Substitutions in a nanobody against the flagellar export chaperone FliS

A helical protein surface that mixes greasy and polar groups sets a binder two tasks at once: covering hydrocarbon, and replacing the hydrogen bonds that polar groups lose when water is displaced. Such is this site on FliS, the flagellar export chaperone of Timonella senegalensis, where leucines and glycines lie among glutamates and a glutamine.

Target sequence: MSYQNNRDEYLKNSVMSASPAALLIMLYDRAILDIRRAESAVETGNLHLVSGHLIHAQDIVTELTNSLDVTVWEGGAQLRALYLHLYSALLTANLTKSSEEMAECREILEELRVGWREAAAMGAGAPTHNGGGLGVG

Starting nanobody: QVQLQESGGGLVQAGGSLRLSCAASGYTSSIFIMGWYRQAPGKEREFVAAIFFSGRTLYADSVKGRFTISRDNAKNTVYLQMNSLKPEDTAVYYCAASTSSRGFTDYWGQGTQVTVSS

A model of the two together, with the target as the first chain:
């Protein structure tokens, strides 16, 4: 039941000229930017800005987690576990104000983004979008 | 299409070491993440460690500095070296592989029991 609905939604998005992977890549780009801004805030001594940036990144990770329905999408269980780990790591990084821990979180997202870019390339066949991360819808 | 076989589990005293292995076979060319997860009785499966195709590794906080994940690309085999084992490390350990084909397909092994006695 849920698997059929997820597949139907994916096909619909493909007909509308945007793959689900491309839309997810845009969310990754935004979360990565948030973490980079938090890192920069630490480097410039603006620790009061760190929480806002990291909380926004945590909200995006929550959205990514909630958008996975492991009963619908067989491939989502490992990814969901990694998102839960990432949420906890961002919380810890914010408590410690550690730019090294922030960078670790950002690097995890960057690696996962590579996987989504590969998935988009394989699913699209002949990609029609420019860089996947343009225009959060 | 990808099959995973774990080995190396067993009973060990606290403070001891074990090395888990996970051999991947079948259609392995699109695997981009391999990792270890564990599940203690009555608990949800939790992340332990992962290694990306790039060689980047990541670890759960509870195992950092004690566990090391590594990969032998020629054998499509991932290892988890577990040192300084504690009773709370007791669990069934599952190997997982993610392929990039078809939008992140996961494959899981059957699990291998690790028991750490005090």

Residues are numbered sequentially along each chain, not by an antibody scheme. Every structure and change in binding described here is computed rather than measured. Each variant is made from the best nanobody so far, the incumbent, and compared with it.

The first variant combines Ala96→Leu and Asp106→Leu in CDR3. Both original residues rest against target Gln78, and Asp106 also touches target Gly75 and hydrogen-bonds to the backbone of Ala77 and Gln78. The pair severely compromises predicted affinity and is dropped. No reliable binding geometry emerges. Leucine's side chain cannot make aspartate's hydrogen bonds, though crowding at position 96 could also be responsible.

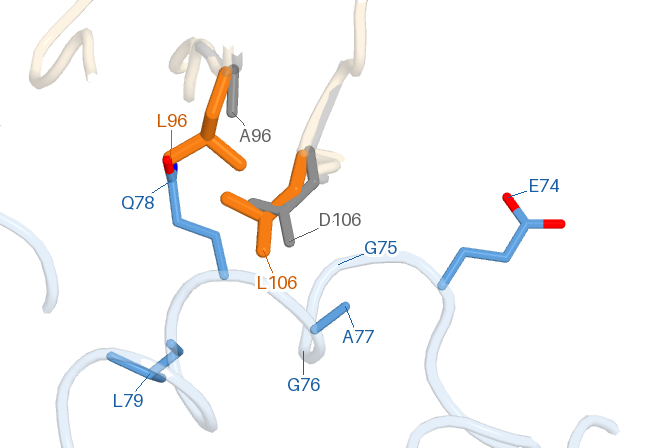
Asp106→Leu and Ala96→Leu are overlaid on the earlier pose beside target Gly75, Ala77 and Gln78, with old side chains gray, new ones orange and target residues blue. Only one of the repeated predictions is pictured each time, with dashes for its possible hydrogen bonds; the text follows the consensus of the predictions, so the two can differ.

Gly103→Lys and Phe104→Ser alter a glycine that grazes target Trp116 and Ala119 and a ring that lies against target Leu79, Gly115 and Trp116. If both are applied, binding is expected to fall sharply, so the starting design stays. The variant's placement is uncertain. Serine may leave the hydrophobic patch uncovered, or lysine may not fit.

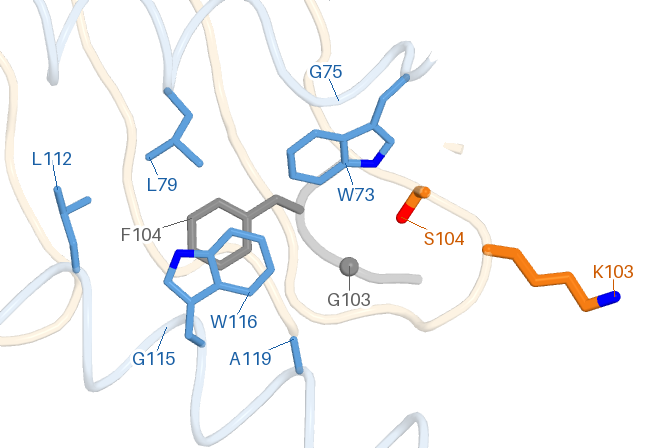
Phe104→Ser and Gly103→Lys are overlaid on the earlier pose near target Leu79, Trp116 and Ala119.

Ser98→Asp changes a CDR3 residue that hydrogen-bonds to target Gln78. For predicted binding, this is very harmful, and serine is retained. There is no dependable structure to inspect, but a carboxylate probably costs more to bury than a small, neutral hydroxyl.

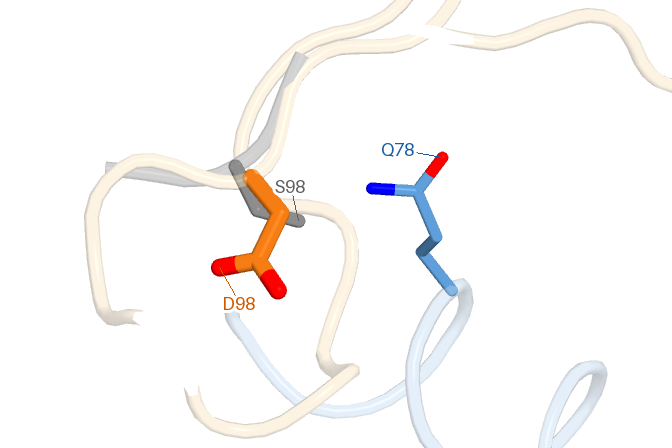
Ser98→Asp is overlaid on the earlier pose beside target Gln78.

In CDR1, Phe32→His replaces a ring that sits against target Gly115. Relative to the incumbent, it makes the modelled interaction stronger and is carried forward. His32 still covers Gly115, reaches target Val114 and hydrogen-bonds to the backbone of Glu111. Imidazole likely suits this spot because it can lie close against a helix at a glycine while offering a polar nitrogen to the exposed backbone.

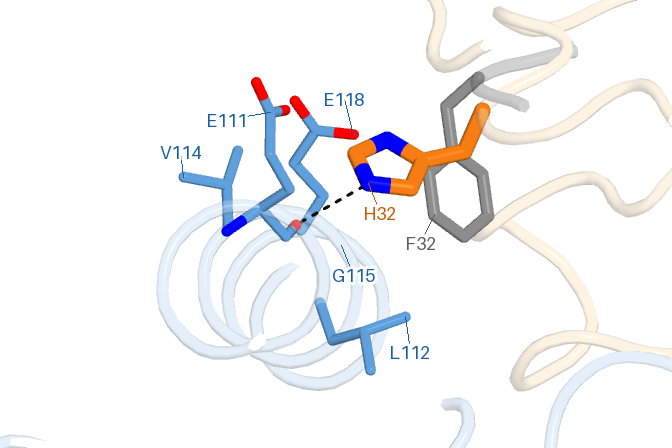
Phe32→His is shown with target Glu111, Val114 and Gly115.

Phe52→Trp enlarges a CDR2 ring that contacts target Glu111 and Leu112, while Ser101→Ala trims a CDR3 residue that skims target Met122 and Ala124. For this variant, binding is predicted to deteriorate greatly, and neither substitution is kept. No convincing complex forms in the model. An oversized indole is a plausible cause, but its effect is not isolated.

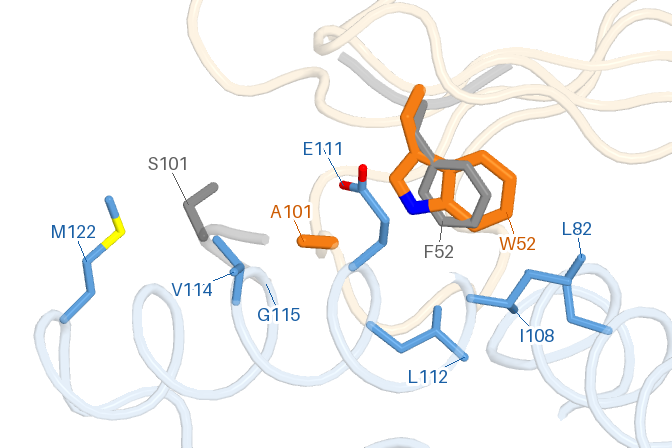
Phe52→Trp and Ser101→Ala are overlaid on the earlier pose near target Glu111, Leu112 and Met122.

Phe104→Leu puts a branched aliphatic side chain in place of the ring on target Leu79, Gly115 and Trp116. The substitution strongly compromises computed affinity, so the incumbent stands. The binder has no well-defined placement, which suggests that in this sequence it relies on the ring's broad surface.

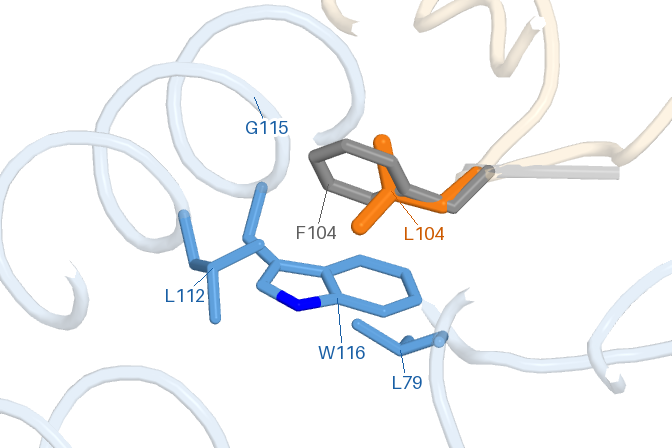
Phe104→Leu is shown with target Leu79, Leu112, Gly115 and Trp116.

Ser101→Met and Gly103→Pro both fall in CDR3, where the serine brushes target Met122 and Ala124 and the glycine's backbone now hydrogen-bonds to target Thr128. If they are applied, predicted binding drops steeply, and both are discarded. The geometry is unresolved. Proline restricts the backbone and removes its amide hydrogen, which may distort the loop, although methionine's bulk could contribute.

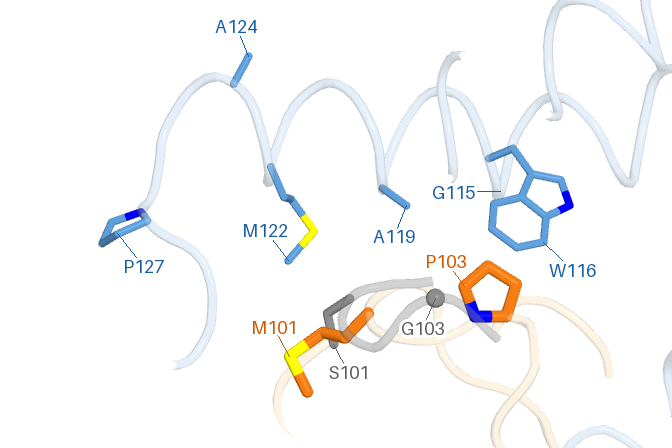
Gly103→Pro and Ser101→Met are shown near target Trp116, Ala119, Met122 and Ala124.

Ile33→Leu reshapes a CDR1 contact with target Gln78, and Leu58→Phe enlarges a CDR2 residue touching target Leu82, His85 and Ile108. For modelled binding, the pair is beneficial, and this variant becomes the incumbent. Leu33 stays on Gln78, and Phe58 on Leu82 and His85. Elsewhere, the backbone of binder Gly35 gains a hydrogen bond to Gln78, and binder Phe52 reaches Leu82 and Ile108, while binder Phe47 loses Leu82. The hydrophobic surfaces seem to fit better, though neither substitution can be credited alone.

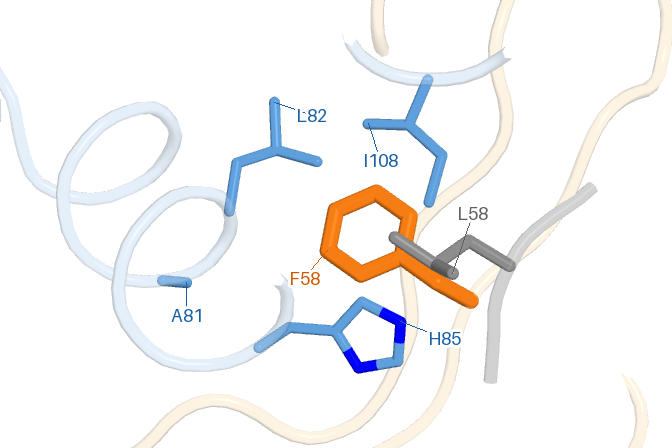
Leu58→Phe is shown with target Leu82, His85 and Ile108.

Phe53→Asn, at a CDR2 position with no steady target contact, comes together with Phe104→Leu, whose ring currently touches target Leu79, Leu112, Gly115 and Trp116. Relative to the incumbent, they make the predicted interaction stronger, and both are adopted. Leu104 keeps only Gly115 and Trp116, and Asn53 finds no lasting partner. Binder His32 adds a hydrogen bond to the Gly115 backbone, binder Glu44 forms a salt bridge with target Arg80, and binder Phe47 regains target Leu82. The contacts recently gained by binder Gly35 and Phe52 disappear. Since the same leucine was damaging earlier, its effect apparently depends on binder position 33, 53 or 58, in a way the contacts do not explain.

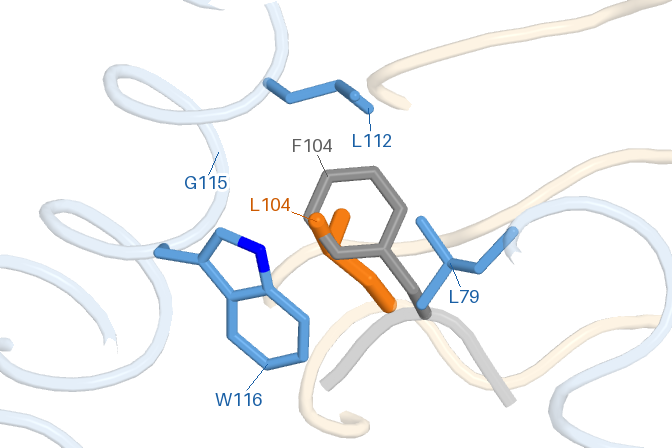
Phe104→Leu is shown among target Leu79, Leu112, Gly115 and Trp116.

Phe58→Lys and Ser98→Tyr replace a ring now resting on target Glu107 and Ile108 and the serine bonded to target Gln78. For this variant, computed binding deteriorates greatly, and the incumbent remains. The model offers no trustworthy arrangement. Lysine might complement the nearby glutamates, but lost ring packing or tyrosine's bulk could outweigh that attraction.

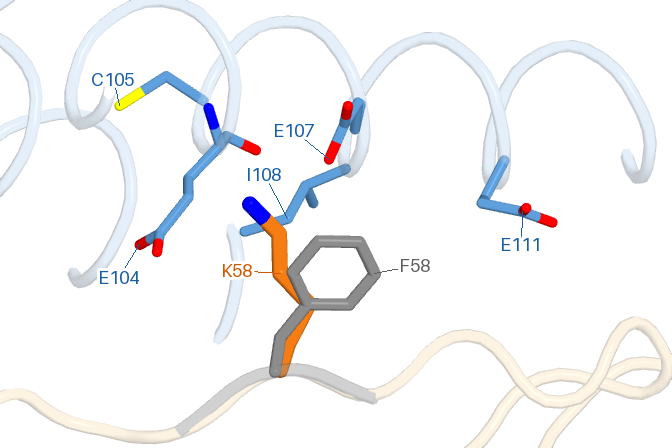
Phe58→Lys is overlaid on the earlier pose near target Glu107, Ile108 and Glu111.

Leu33→Phe and Gly35→Tyr introduce rings beside target Gln78, which the leucine contacts and the glycine only just reaches. The substitutions badly compromise predicted affinity and are set aside. The binder cannot be placed with confidence, perhaps because there is too little room around the glutamine.

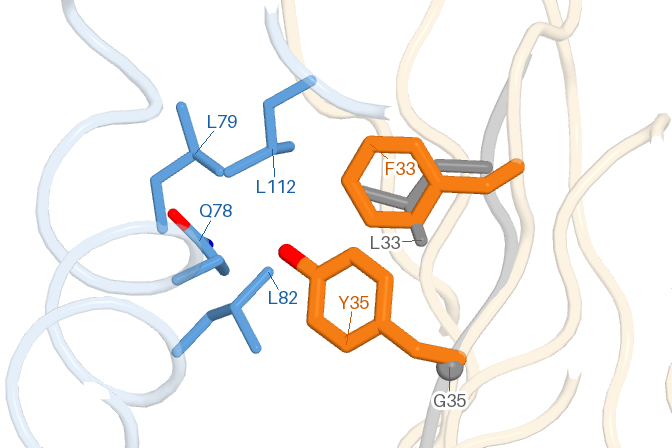
Leu33→Phe and Gly35→Tyr are shown with target Gln78, Leu79, Leu82 and Leu112.

Ser100→Asn alters a hydrogen-bonding partner of target Glu118, and Asp106→Asn neutralizes a residue now bonded to target Gly75, Ala77 and Gln78. If both are applied, binding is expected to go far down, so neither is retained. No clear binding mode appears. Asparagine trades an acceptor oxygen for a donor group, which may suit the backbone amides facing position 106 poorly, but the longer side chain at 100 may matter too.

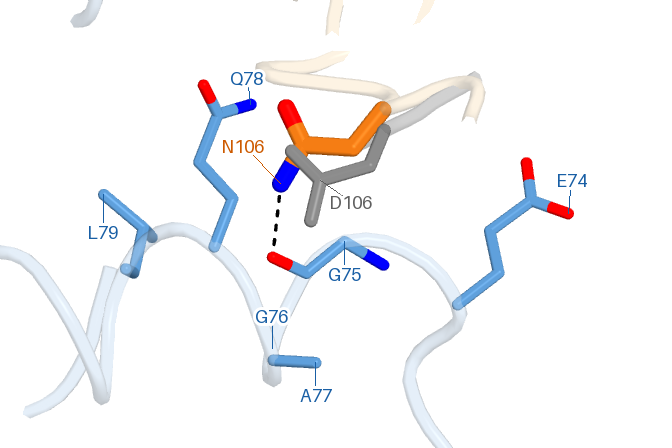
Asp106→Asn is shown with target Gly75, Ala77 and Gln78.

Ser101→Ala is paired with Thr105→Glu in CDR3. The serine lightly touches target Met122 and Ala124, and the threonine lies against Pro127 and Thr128 in a target loop. For predicted binding, the combination is very harmful and is rejected. Ala101 still skims Met122, while Glu105 leaves the loop and merely grazes target Trp73 and Gly75. Lost loop packing is a likely cause, although Ser101→Ala, present in two unfavorable variants, cannot be cleared.

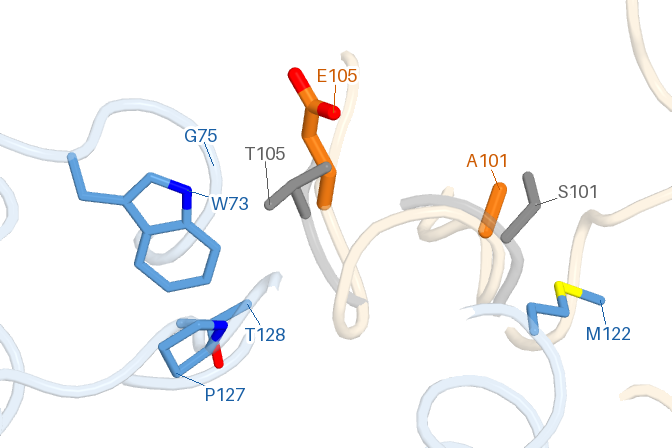
Thr105→Glu and Ser101→Ala are shown with target Trp73, Gly75, Met122, Pro127 and Thr128.

Leu104→Phe restores the original ring where leucine touches target Gly115 and Trp116. Relative to the incumbent, it makes the modelled interaction weaker, so leucine stays. Yet the ring regains target Leu79 and Leu112, and binder Ser100 gains contact with Gly115. The contacts do not account for the loss, but this single substitution shows that leucine is preferred in the present background, and that touching more residues need not help.

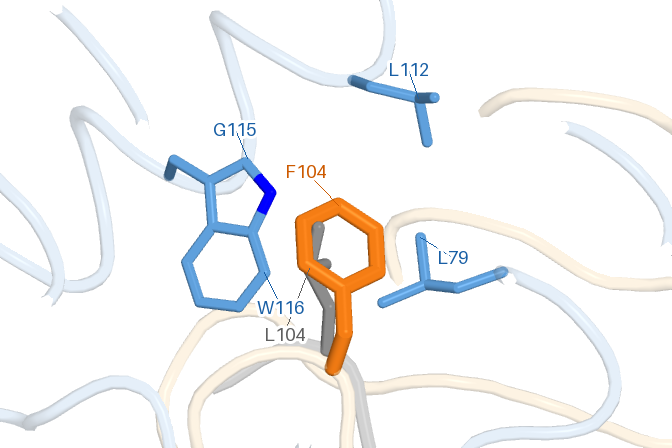
Leu104→Phe is shown with target Leu79, Leu112, Gly115 and Trp116.

Ser98→Asp and Gly103→Ser change the serine bonded to target Gln78 and a glycine lying loosely along target Trp116, Ala119 and the following loop. For this variant, predicted binding deteriorates sharply, leaving the incumbent in place. The complex is again ill-defined. Aspartate was damaging alone and may be enough here, so little can be inferred about Ser103.

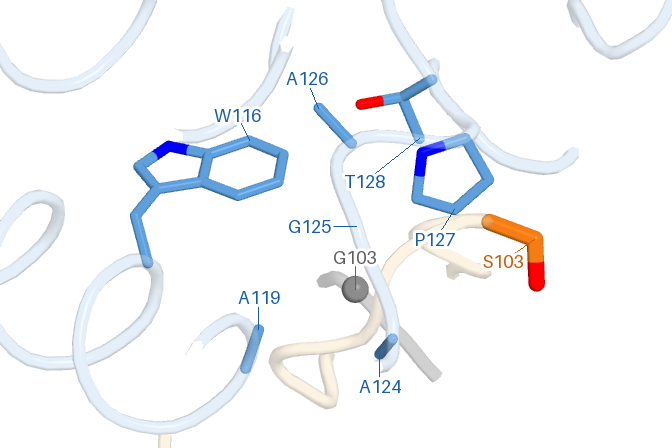
Gly103→Ser is overlaid on the earlier pose near target Trp116, Ala119, Pro127 and Thr128.

Ser98→Lys and Leu104→Ser replace the same partner of target Gln78 and the leucine on target Gly115 and Trp116. The pair severely compromises computed affinity and is not kept. No credible orientation is found. A long, charged side chain may not fit beside the glutamine, and serine probably covers the hydrophobic patch poorly.

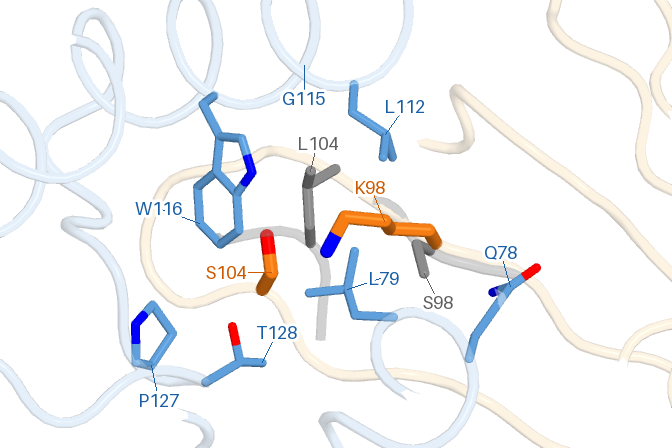
Leu104→Ser and Ser98→Lys are overlaid on the earlier pose near target Gln78, Gly115 and Trp116.

The best design carries Phe32→His, Ile33→Leu, Phe53→Asn, Leu58→Phe and Phe104→Leu. It is predicted to bind far better than the starting nanobody, with a confidently modelled interface.

Final sequence: QVQLQESGGGLVQAGGSLRLSCAASGYTSSIHLMGWYRQAPGKEREFVAAIFNSGRTFYADSVKGRFTISRDNAKNTVYLQMNSLKPEDTAVYYCAASTSSRGLTDYWGQGTQVTVSS

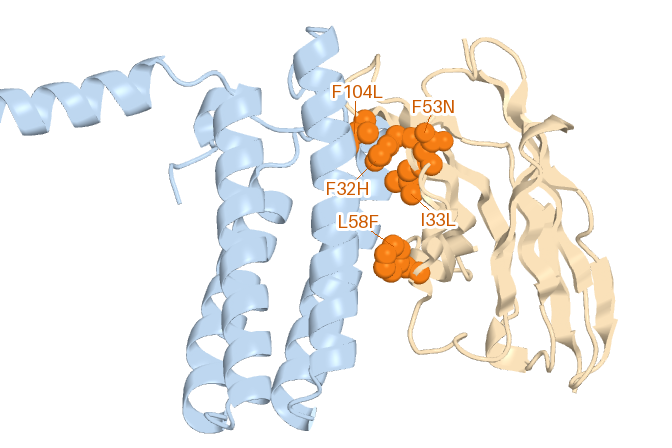
The whole final complex shows the target in pale blue and the binder in pale orange, with side chains that differ from the start as orange spheres.

The predictions favor a binder that surrounds target Gln78, with hydrogen bonds from binder Tyr37, Ser98 and Asp106 and packing from Leu33 and Trp108. Position 98 appears to need a small, neutral side chain, and position 106 a carboxylate facing the target backbone. Along the helix bearing target Glu111 and Gly115, they favor a hydrogen-bonding ring at binder position 32, phenylalanines at 52 and 58, and a hydrophobic residue at 104 whose best size depends on the rest of the sequence. At the rim, binder Glu44 and Lys64 pair with target Arg80 and Glu104, binder Ser100 bonds to target Glu118, and binder Thr105 rests on the target loop.

The clearest thing to avoid is aspartate at 98. Paired substitutions also argue, less directly, against bulk around target Gln78, serine at binder position 104, and replacing binder Ser101, Gly103, Thr105 or Asp106.